# Antibody Fv designs against a UPF0033 domain-containing protein

Target, a UPF0033 domain-containing protein: MLKRKRVLSLANKVVDARGRSCPEPVMMTKVALETSSPPIEVLVDNEVAKENVTRFAKSKGFQVKVTEYDEEFKLEIV

Starting Fv, numbered sequentially along each chain: VH: EVQLVQSGAEVKKPGASVKVSCKASGYTFTDYRMSWVRQAPGQRLEWMGYIYPYSGGTKYNEKFTGRVTITRDTSASTAYMELSSLRSEDTAVYYCARVLHPNSIFFGRSLAYWGQGTLVTVSS VL: DIQMTQSPSSLSASVGDRVTITCRASQDINNFLNWYQQKPGKAPKLLLYYASNLQSGVPSRFSGSGSGTDYTLTISSLQPEDFATYFCQQTYKKPYTFGGGTKVEIK

Computed backbone of the complex, before any changes:
Amino acid sequence: MLKRKRVLSLANKVVDARGRSCPEPVMMTKVALETSSPPIEVLVDNEVAKENVTRFAKSKGFQVKVTEYDEEFKLEIV
Amino acid sequence: EVQLVQSGAEVKKPGASVKVSCKASGYTFTDYRMSWVRQAPGQRLEWMGYIYPYSGGTKYNEKFTGRVTITRDTSASTAYMELSSLRSEDTAVYYCARVLHPNSIFFGRSLAYWGQGTLVTVSS
Amino acid sequence: DIQMTQSPSSLSASVGDRVTITCRASQDINNFLNWYQQKPGKAPKLLLYYASNLQSGVPSRFSGSGSGTDYTLTISSLQPEDFATYFCQQTYKKPYTFGGGTKVEIK
Repeated sequence: MLKRKRVLSLANKVVDARGRSCPEPVMMTKVALETSSPPIEVLVDNEVAKENVTRFAKSKGFQVKVTEYDEEFKLEIV
Repeated sequence: EVQLVQSGAEVKKPGASVKVSCKASGYTFTDYRMSWVRQAPGQRLEWMGYIYPYSGGTKYNEKFTGRVTITRDTSASTAYMELSSLRSEDTAVYYCARVLHPNSIFFGRSLAYWGQGTLVTVSS
Repeated sequence: DIQMTQSPSSLSASVGDRVTITCRASQDINNFLNWYQQKPGKAPKLLLYYASNLQSGVPSRFSGSGSGTDYTLTISSLQPEDFATYFCQQTYKKPYTFGGGTKVEIK
């Protein structure tokens, strides 16, 4: 009957940065990585935020998987 | 239970503005996107925009950009929609509606819970 | 904008009939399609989301199918409470447009 909600997060922390402008998505991601262990999910709603958060997370040694629909992005940081 | 209670009906003259409120209860207000949708008499529903209540960030239907402002007061668990420069064709029932799922890109755009609607009549 | 075309615009049916309503999008919407029921003077009620998922509390006689540009709402055995107007909505790409509606009337 019910389909498992594959879009519900199994991460230790979900950072919803949608509707936020630079530099908030990166700053929120930085705080999350300092206070929680991966896996961490970050939600953003524009390409610039997606690129900046991805670059930041990779610069800290993490891997990032990106899923996109209608200019919203889920970034899975592991 | 999730409830969305909207402010009462309004009668406005052309050129005026209207601000409709939508008070939410029964859930964590800041976790769910809130949309505004209108329906003119005998017409289809029309999506106006949404707000992310956590951040206050918004997206609008371009048809209304420049005339619509969606805001919220998180301490009151209330969303607002203000439409300016009203015309007779803005006569409609205005609804707030909450998305189904909080952290979903597949299901997070389906409007599962609706306010009772607010009739705005624009007449000279 | 993605245009949503519903057919028929109205139909007459009897209790117990199988009712089928179609919704066509002007481009592929990848199953980002919702169905709503609306009765006079009331807010819309979500029936189905993501083309075929039944919303909690909605009777199983409602089902959705389709893909790409063509989607269908089916009521397997119409009940007296099902006389209403039905709308589709795409949520693939902003603005999230609705169909023109299908009014289901008693015969």

Nothing here was measured; all structures and effects on binding are predictions.

Design 1. VH p.Tyr52Gly with VH p.Ser104Tyr was predicted to be deleterious. In the parent, VH Tyr52 lay against target Arg18 and Gly19 and hydrogen-bonded to target Glu72, while VH Ser104 only grazed target Arg18. The variant could not be placed reliably on the target. Losing one ring or accommodating the other could have been responsible, and the starting Fv remained the parent.

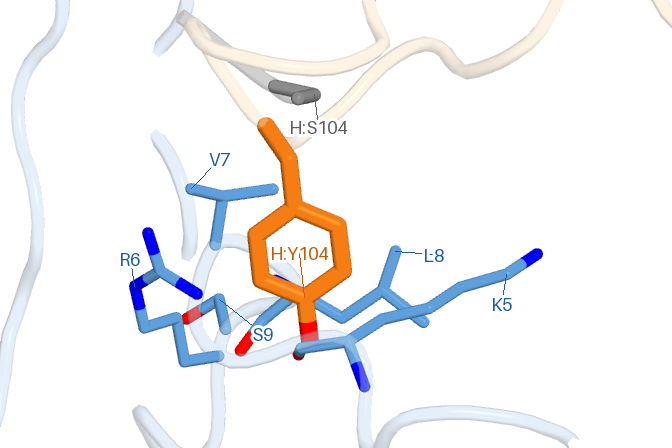
VH p.Ser104Tyr overlaid on the parent's pose near target Arg6, Val7 and Leu8, with the old side chain gray, the new one orange and target residues blue. Only one of the repeated predictions is pictured each time, with dashes for its possible hydrogen bonds; some don't hold up in repeat predictions, and the text doesn't count them.

Design 2. The pair VH p.Asn103Asp and VL p.Phe32Met was predicted to be neutral and was not kept. VH Asp103 gave up the asparagine's contact with target Val14, and VH Phe107 left target Val7. VL Met32 covered target Tyr69 as the phenylalanine had, suggesting that this contact did not require a ring.

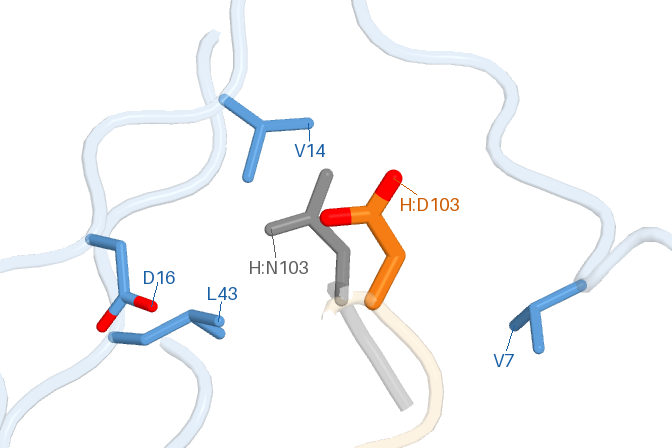
VH p.Asn103Asp with target Val7, Val14, Asp16 and Leu43.

Design 3. A deleterious effect was predicted for VH p.Tyr50Ser with VH p.Lys59Ala, and both were dropped. VH Tyr50 had only brushed target Glu72, and VH Lys59 target Asp45, yet no dependable binding mode emerged. Such marginal contacts did not explain the result.

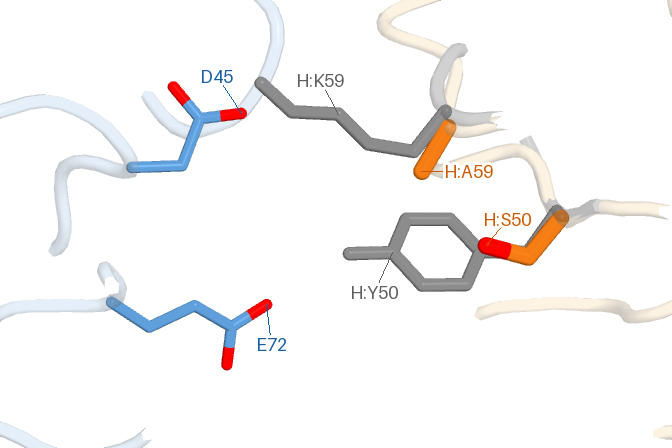
VH p.Tyr50Ser and p.Lys59Ala overlaid on the parent's pose near target Asp45 and Glu72.

Design 4. On its own, VH p.Tyr50Arg was predicted to be neutral, so the parent stayed. Like the tyrosine, the arginine hardly reached target Glu72. VH Arg33 switched its salt bridge from target Glu72 to target Asp16, and VH Arg109 added a hydrogen bond to target Tyr69, apparently an even trade.

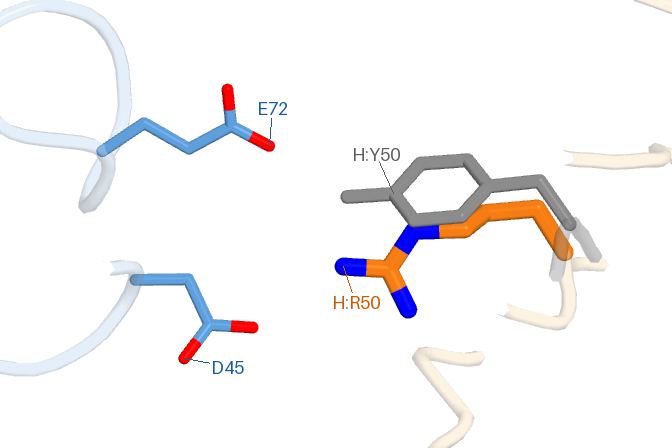
VH p.Tyr50Arg with target Asp45 and Glu72.

Design 5. Combining VH p.Tyr50Val and VH p.Tyr52Leu was predicted to be deleterious, and neither was retained. The complex was too uncertain to assign contacts. Leucine could not supply the hydrogen bond from VH Tyr52 to target Glu72, although the smaller side chain at VH position 50 may also have mattered.

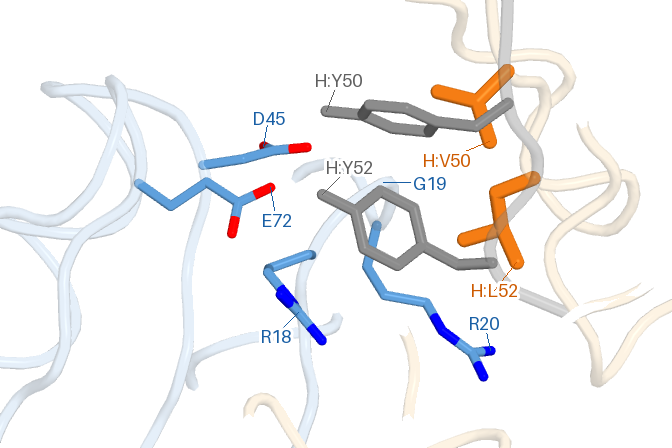
VH p.Tyr50Val and p.Tyr52Leu with target Arg18, Gly19 and Glu72.

Design 6. VH p.Tyr52Asp with VL p.Phe32Met was predicted to be deleterious and was discarded. The substitutions removed rings that had rested on target Arg18 and Gly19 and on target Tyr69, respectively, and no reliable pose remained. Since VL Met32 had been tolerated in design 2, the aspartate, a negative charge near target Glu72, was the likelier cause.

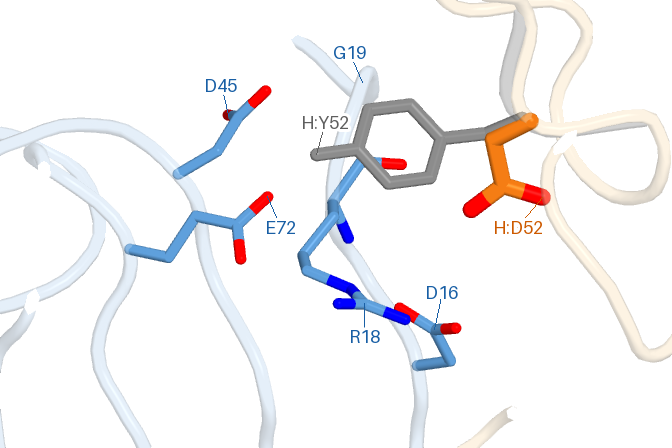
VH p.Tyr52Asp overlaid on the parent's pose near target Arg18, Gly19 and Glu72.

Design 7. For VH p.Tyr52Asn alone, the prediction was neutral, leaving the parent unchanged. The Fv shifted on the target, and a hydrogen bond to the backbone of target Arg18 replaced the tyrosine's contacts. The ring therefore seemed dispensable when an uncharged polar side chain found another partner.

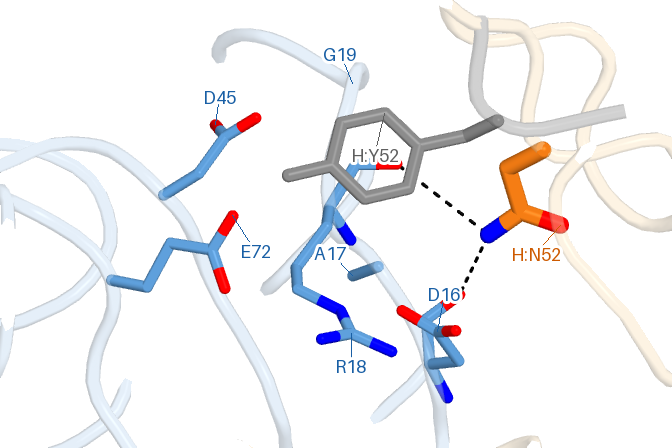
VH p.Tyr52Asn with target Asp16, Arg18, Gly19 and Glu72.

Design 8. Together, VH p.Tyr50Phe and VH p.Tyr52Asp were predicted to be deleterious and were set aside. Both tyrosines had been near target Glu72, and the variant had no well-defined placement. As in design 6, repulsion between VH Asp52 and that glutamate was plausible, though the aspartate was not tested alone.

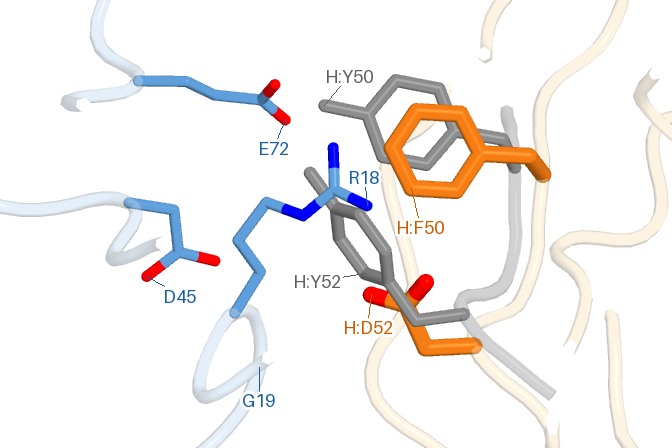
VH p.Tyr50Phe and p.Tyr52Asp with target Arg18, Gly19, Asp45 and Glu72.

Design 9. VH p.Tyr54Asn with VH p.Ser104Asp was predicted to be beneficial, and this design became the parent. Where VH Tyr54 had leaned on target Arg20, the asparagine hydrogen-bonded to the backbone of target Asp16 and, through its own backbone, to target Arg20. VH Asp104 turned a glancing contact with target Arg18 into a salt bridge, and VH Ser55 settled against target Gly19. Polar partners appeared to suit this arginine-bearing loop, but neither substitution could be credited separately.

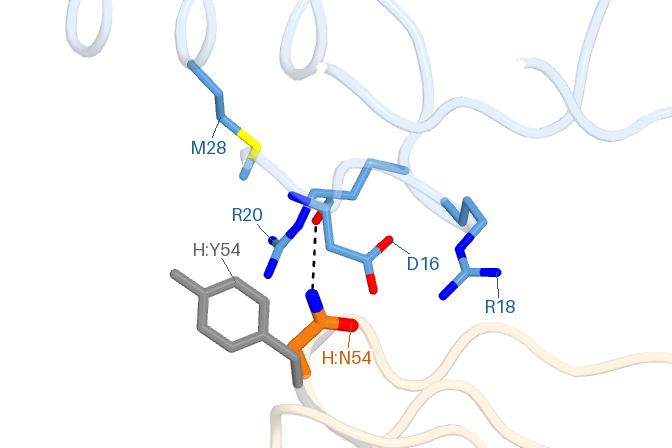
VH p.Tyr54Asn with target Asp16, Arg18, Arg20 and Met28.

Design 10. The pair VL p.Asn30Asp and VL p.Asn31Asp was predicted to be beneficial and was carried forward. Neither asparagine had held a stable target contact. VL Asp30 formed a salt bridge with target Arg6 and a hydrogen bond with target Tyr69, while VL Asp31 paired with target Lys3, so the acids probably complemented the target's basic N-terminal segment. Elsewhere, VH His101 reached target Leu8, VH Asn103 hydrogen-bonded to target Asp16, and VH Ile105 moved from target Tyr69 to target Lys74.

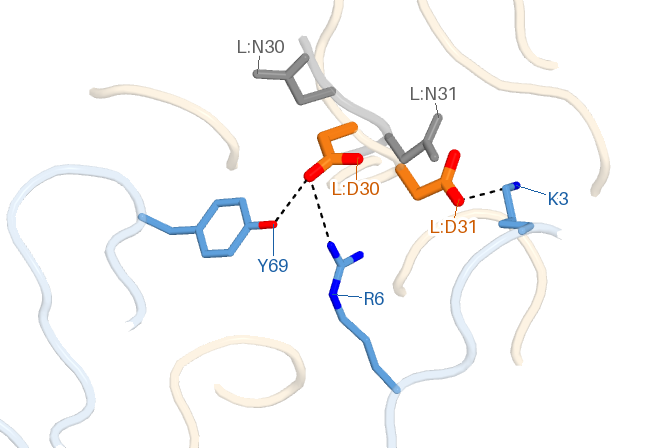
VL p.Asn30Asp and p.Asn31Asp with target Lys3, Arg6 and Tyr69.

Design 11. Combining VH p.Asp104Pro and VH p.Phe107Gly was predicted to be deleterious, so design 10 remained the parent. There, VH Asp104 lay against target Leu8, and VH Phe107 spanned target Arg6, Val7 and Leu8. The proline met target Tyr69 instead, the glycine held no contact, and the Fv shifted, with VH Asn103 losing target Val14 and Asp16. Lost packing or altered CDR-H3 backbone geometry could have accounted for this.

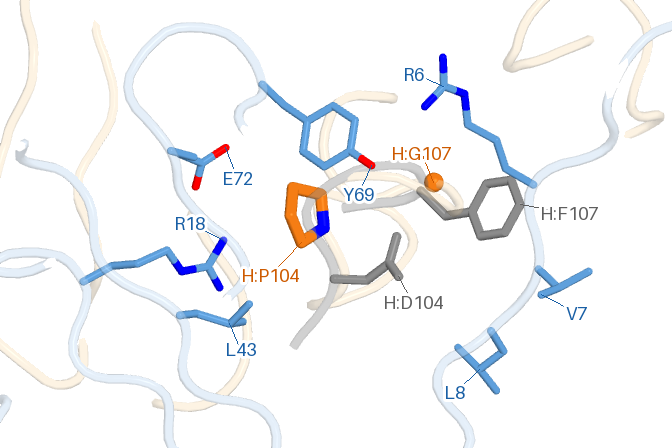
VH p.Asp104Pro and p.Phe107Gly with target Arg6, Val7, Leu8 and Tyr69.

Design 12. VH p.Ser55Ala with VH p.Ile105Leu had a neutral predicted effect and was not adopted. The leucine kept the isoleucine's contacts with target Glu72 and Lys74 and added target Arg18, Leu43 and Phe73. The alanine still touched target Arg20 but lacked the serine's hydrogen bond to the target Arg18 backbone, and VL Asp30 lost its salt bridge to target Arg6. Broader packing may have offset the polar losses.

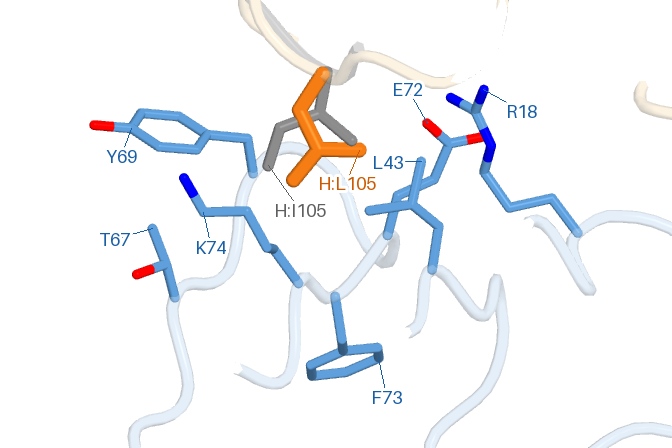
VH p.Ile105Leu with target Arg18, Leu43, Glu72, Phe73 and Lys74.

Design 13. Together, VH p.Tyr50Ile and VH p.Ser55Asp were predicted to be strongly deleterious and were rejected. No trustworthy pose was obtained. VH Ser55 had fitted against target Gly19 and Arg20 while bonding to the target Arg18 backbone, a site that may not accept a larger, charged group. VH Tyr50 had only skimmed target Glu72, but its replacement could not be excluded as a cause.

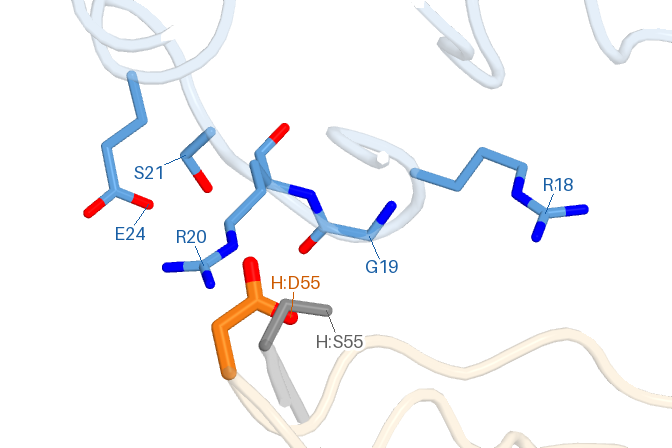
VH p.Ser55Asp with target Arg18, Gly19, Arg20 and Glu24.

Design 14. For VH p.Asp104Ser with VH p.Phe107Ile, the prediction was neutral, and the parent was kept. The serine lost the aspartate's contact with target Leu8, and the isoleucine retained only target Val7 from the phenylalanine's footprint. Set beside design 11, this suggested that CDR-H3 tolerated a small polar residue and an aliphatic one better than proline and glycine.

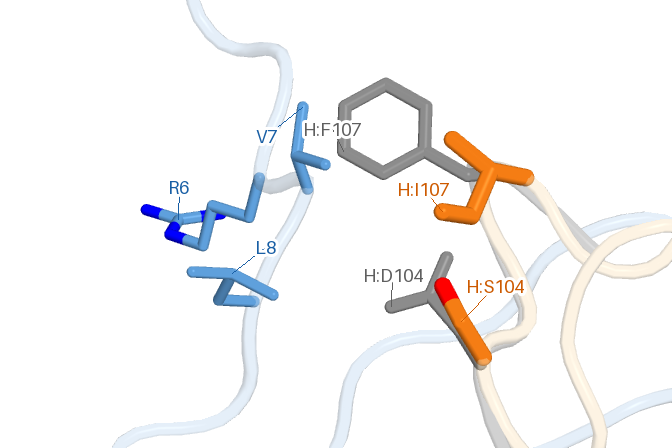
VH p.Asp104Ser and p.Phe107Ile with target Arg6, Val7 and Leu8.

Design 15. On its own, VH p.Phe106Ile was predicted to be beneficial, giving a new parent. The isoleucine touched target Arg6 and Tyr69 just as the phenylalanine had, but neighboring VH Ile105 gained target Leu43 and Tyr69. The smaller side chain may have let the loop seat more closely. Meanwhile, VH Ser55 moved its hydrogen bond to the target Gly19 backbone, and VH Asn103 lost its bond to target Asp16.

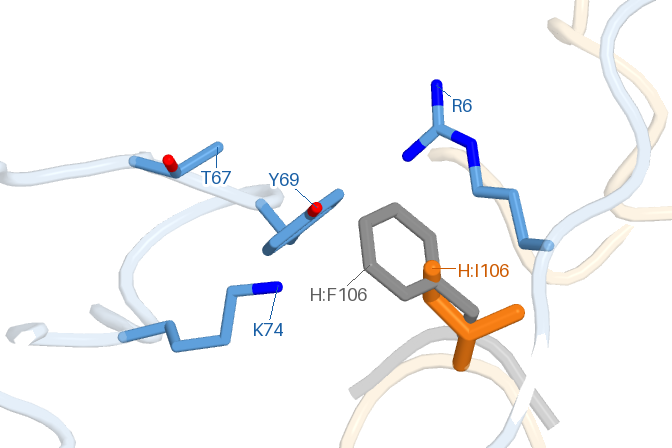
VH p.Phe106Ile with target Arg6, Thr67, Tyr69 and Lys74.

Design 16. VH p.Val99Ala with VL p.Phe32Met was predicted to be beneficial, and both entered the parent. VH position 99 made no lasting target contact before or after, and VL Met32 gave up the phenylalanine's contact with target Tyr69. VH Ser55 regained its bond to the target Arg18 backbone and took over from VH Tyr52 against target Gly19. These changes did not clearly explain the gain.

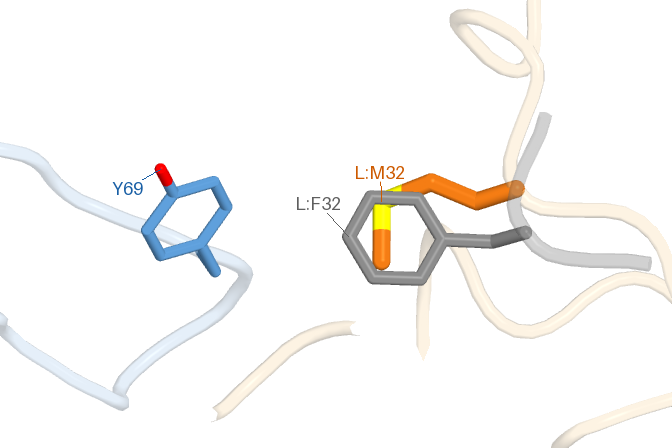
VL p.Phe32Met with target Tyr69.

Design 17. The pair VH p.Asn54Tyr and VH p.Gly108Ser was predicted to be neutral and was not kept. VH Asn54 by now scarcely touched target Arg20, and the restored tyrosine rested against it. VH Ser108 hydrogen-bonded to target Arg18, whereas the glycine had no stable partner. VH Ser55 again traded its bond to the target Arg18 backbone for one to target Gly19 and lost packing there, perhaps cancelling the gains.

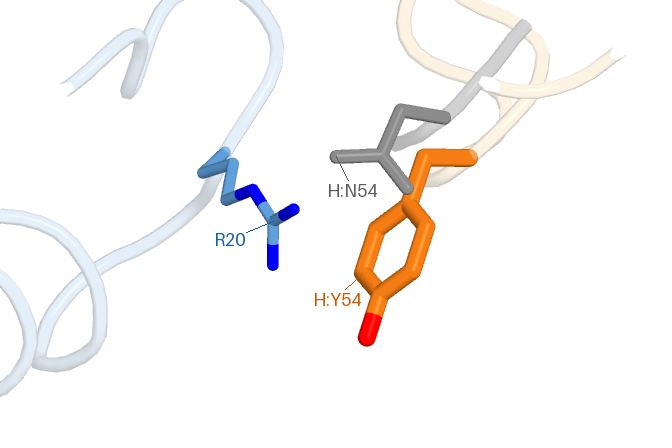
VH p.Asn54Tyr with target Arg20.

Design 16 was the best overall, with a confidently modelled interface. It carried VH p.Tyr54Asn, p.Val99Ala, p.Ser104Asp and p.Phe106Ile, and VL p.Asn30Asp, p.Asn31Asp and p.Phe32Met, which together were predicted to be strongly beneficial relative to the starting Fv.

Its sequence: VH: EVQLVQSGAEVKKPGASVKVSCKASGYTFTDYRMSWVRQAPGQRLEWMGYIYPNSGGTKYNEKFTGRVTITRDTSASTAYMELSSLRSEDTAVYYCARALHPNDIIFGRSLAYWGQGTLVTVSS VL: DIQMTQSPSSLSASVGDRVTITCRASQDIDDMLNWYQQKPGKAPKLLLYYASNLQSGVPSRFSGSGSGTDYTLTISSLQPEDFATYFCQQTYKKPYTFGGGTKVEIK

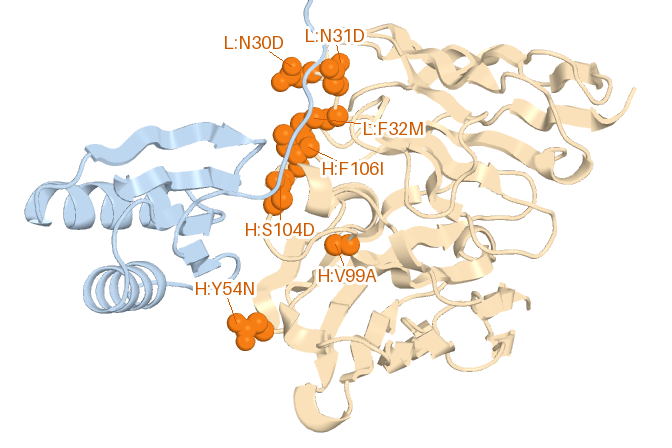
The final complex, with the target pale blue, the Fv pale orange and side chains that differ from the start as orange spheres.

The predictions favored an interface centered on CDR-H3, with aliphatic side chains at VH 105 and 106 against target Leu43, Tyr69 and their neighbors, and a hydrophobic residue at VH 107 near target Arg6 and Val7. VH Arg33 and Arg109 paired with target Glu72, and VL Lys94 with target Asp70 and Glu71, though these basic residues were never varied. The target's Arg18 to Arg20 loop suited tyrosine or asparagine at VH 52 and a small, uncharged residue at VH 55.

Designs that added aspartates at VH 104 and at VL 30 and 31 were also favored, plausibly because the target's N-terminal segment is basic. Of these, only VH Asp104 held a salt bridge in the final model, by then with target Arg6. The predictions argued against aspartate at VH 52 or 55, proline at VH 104 with glycine at VH 107, and replacing VH Tyr50 or Tyr52 alongside a second substitution, although each of these cautions rested on paired changes.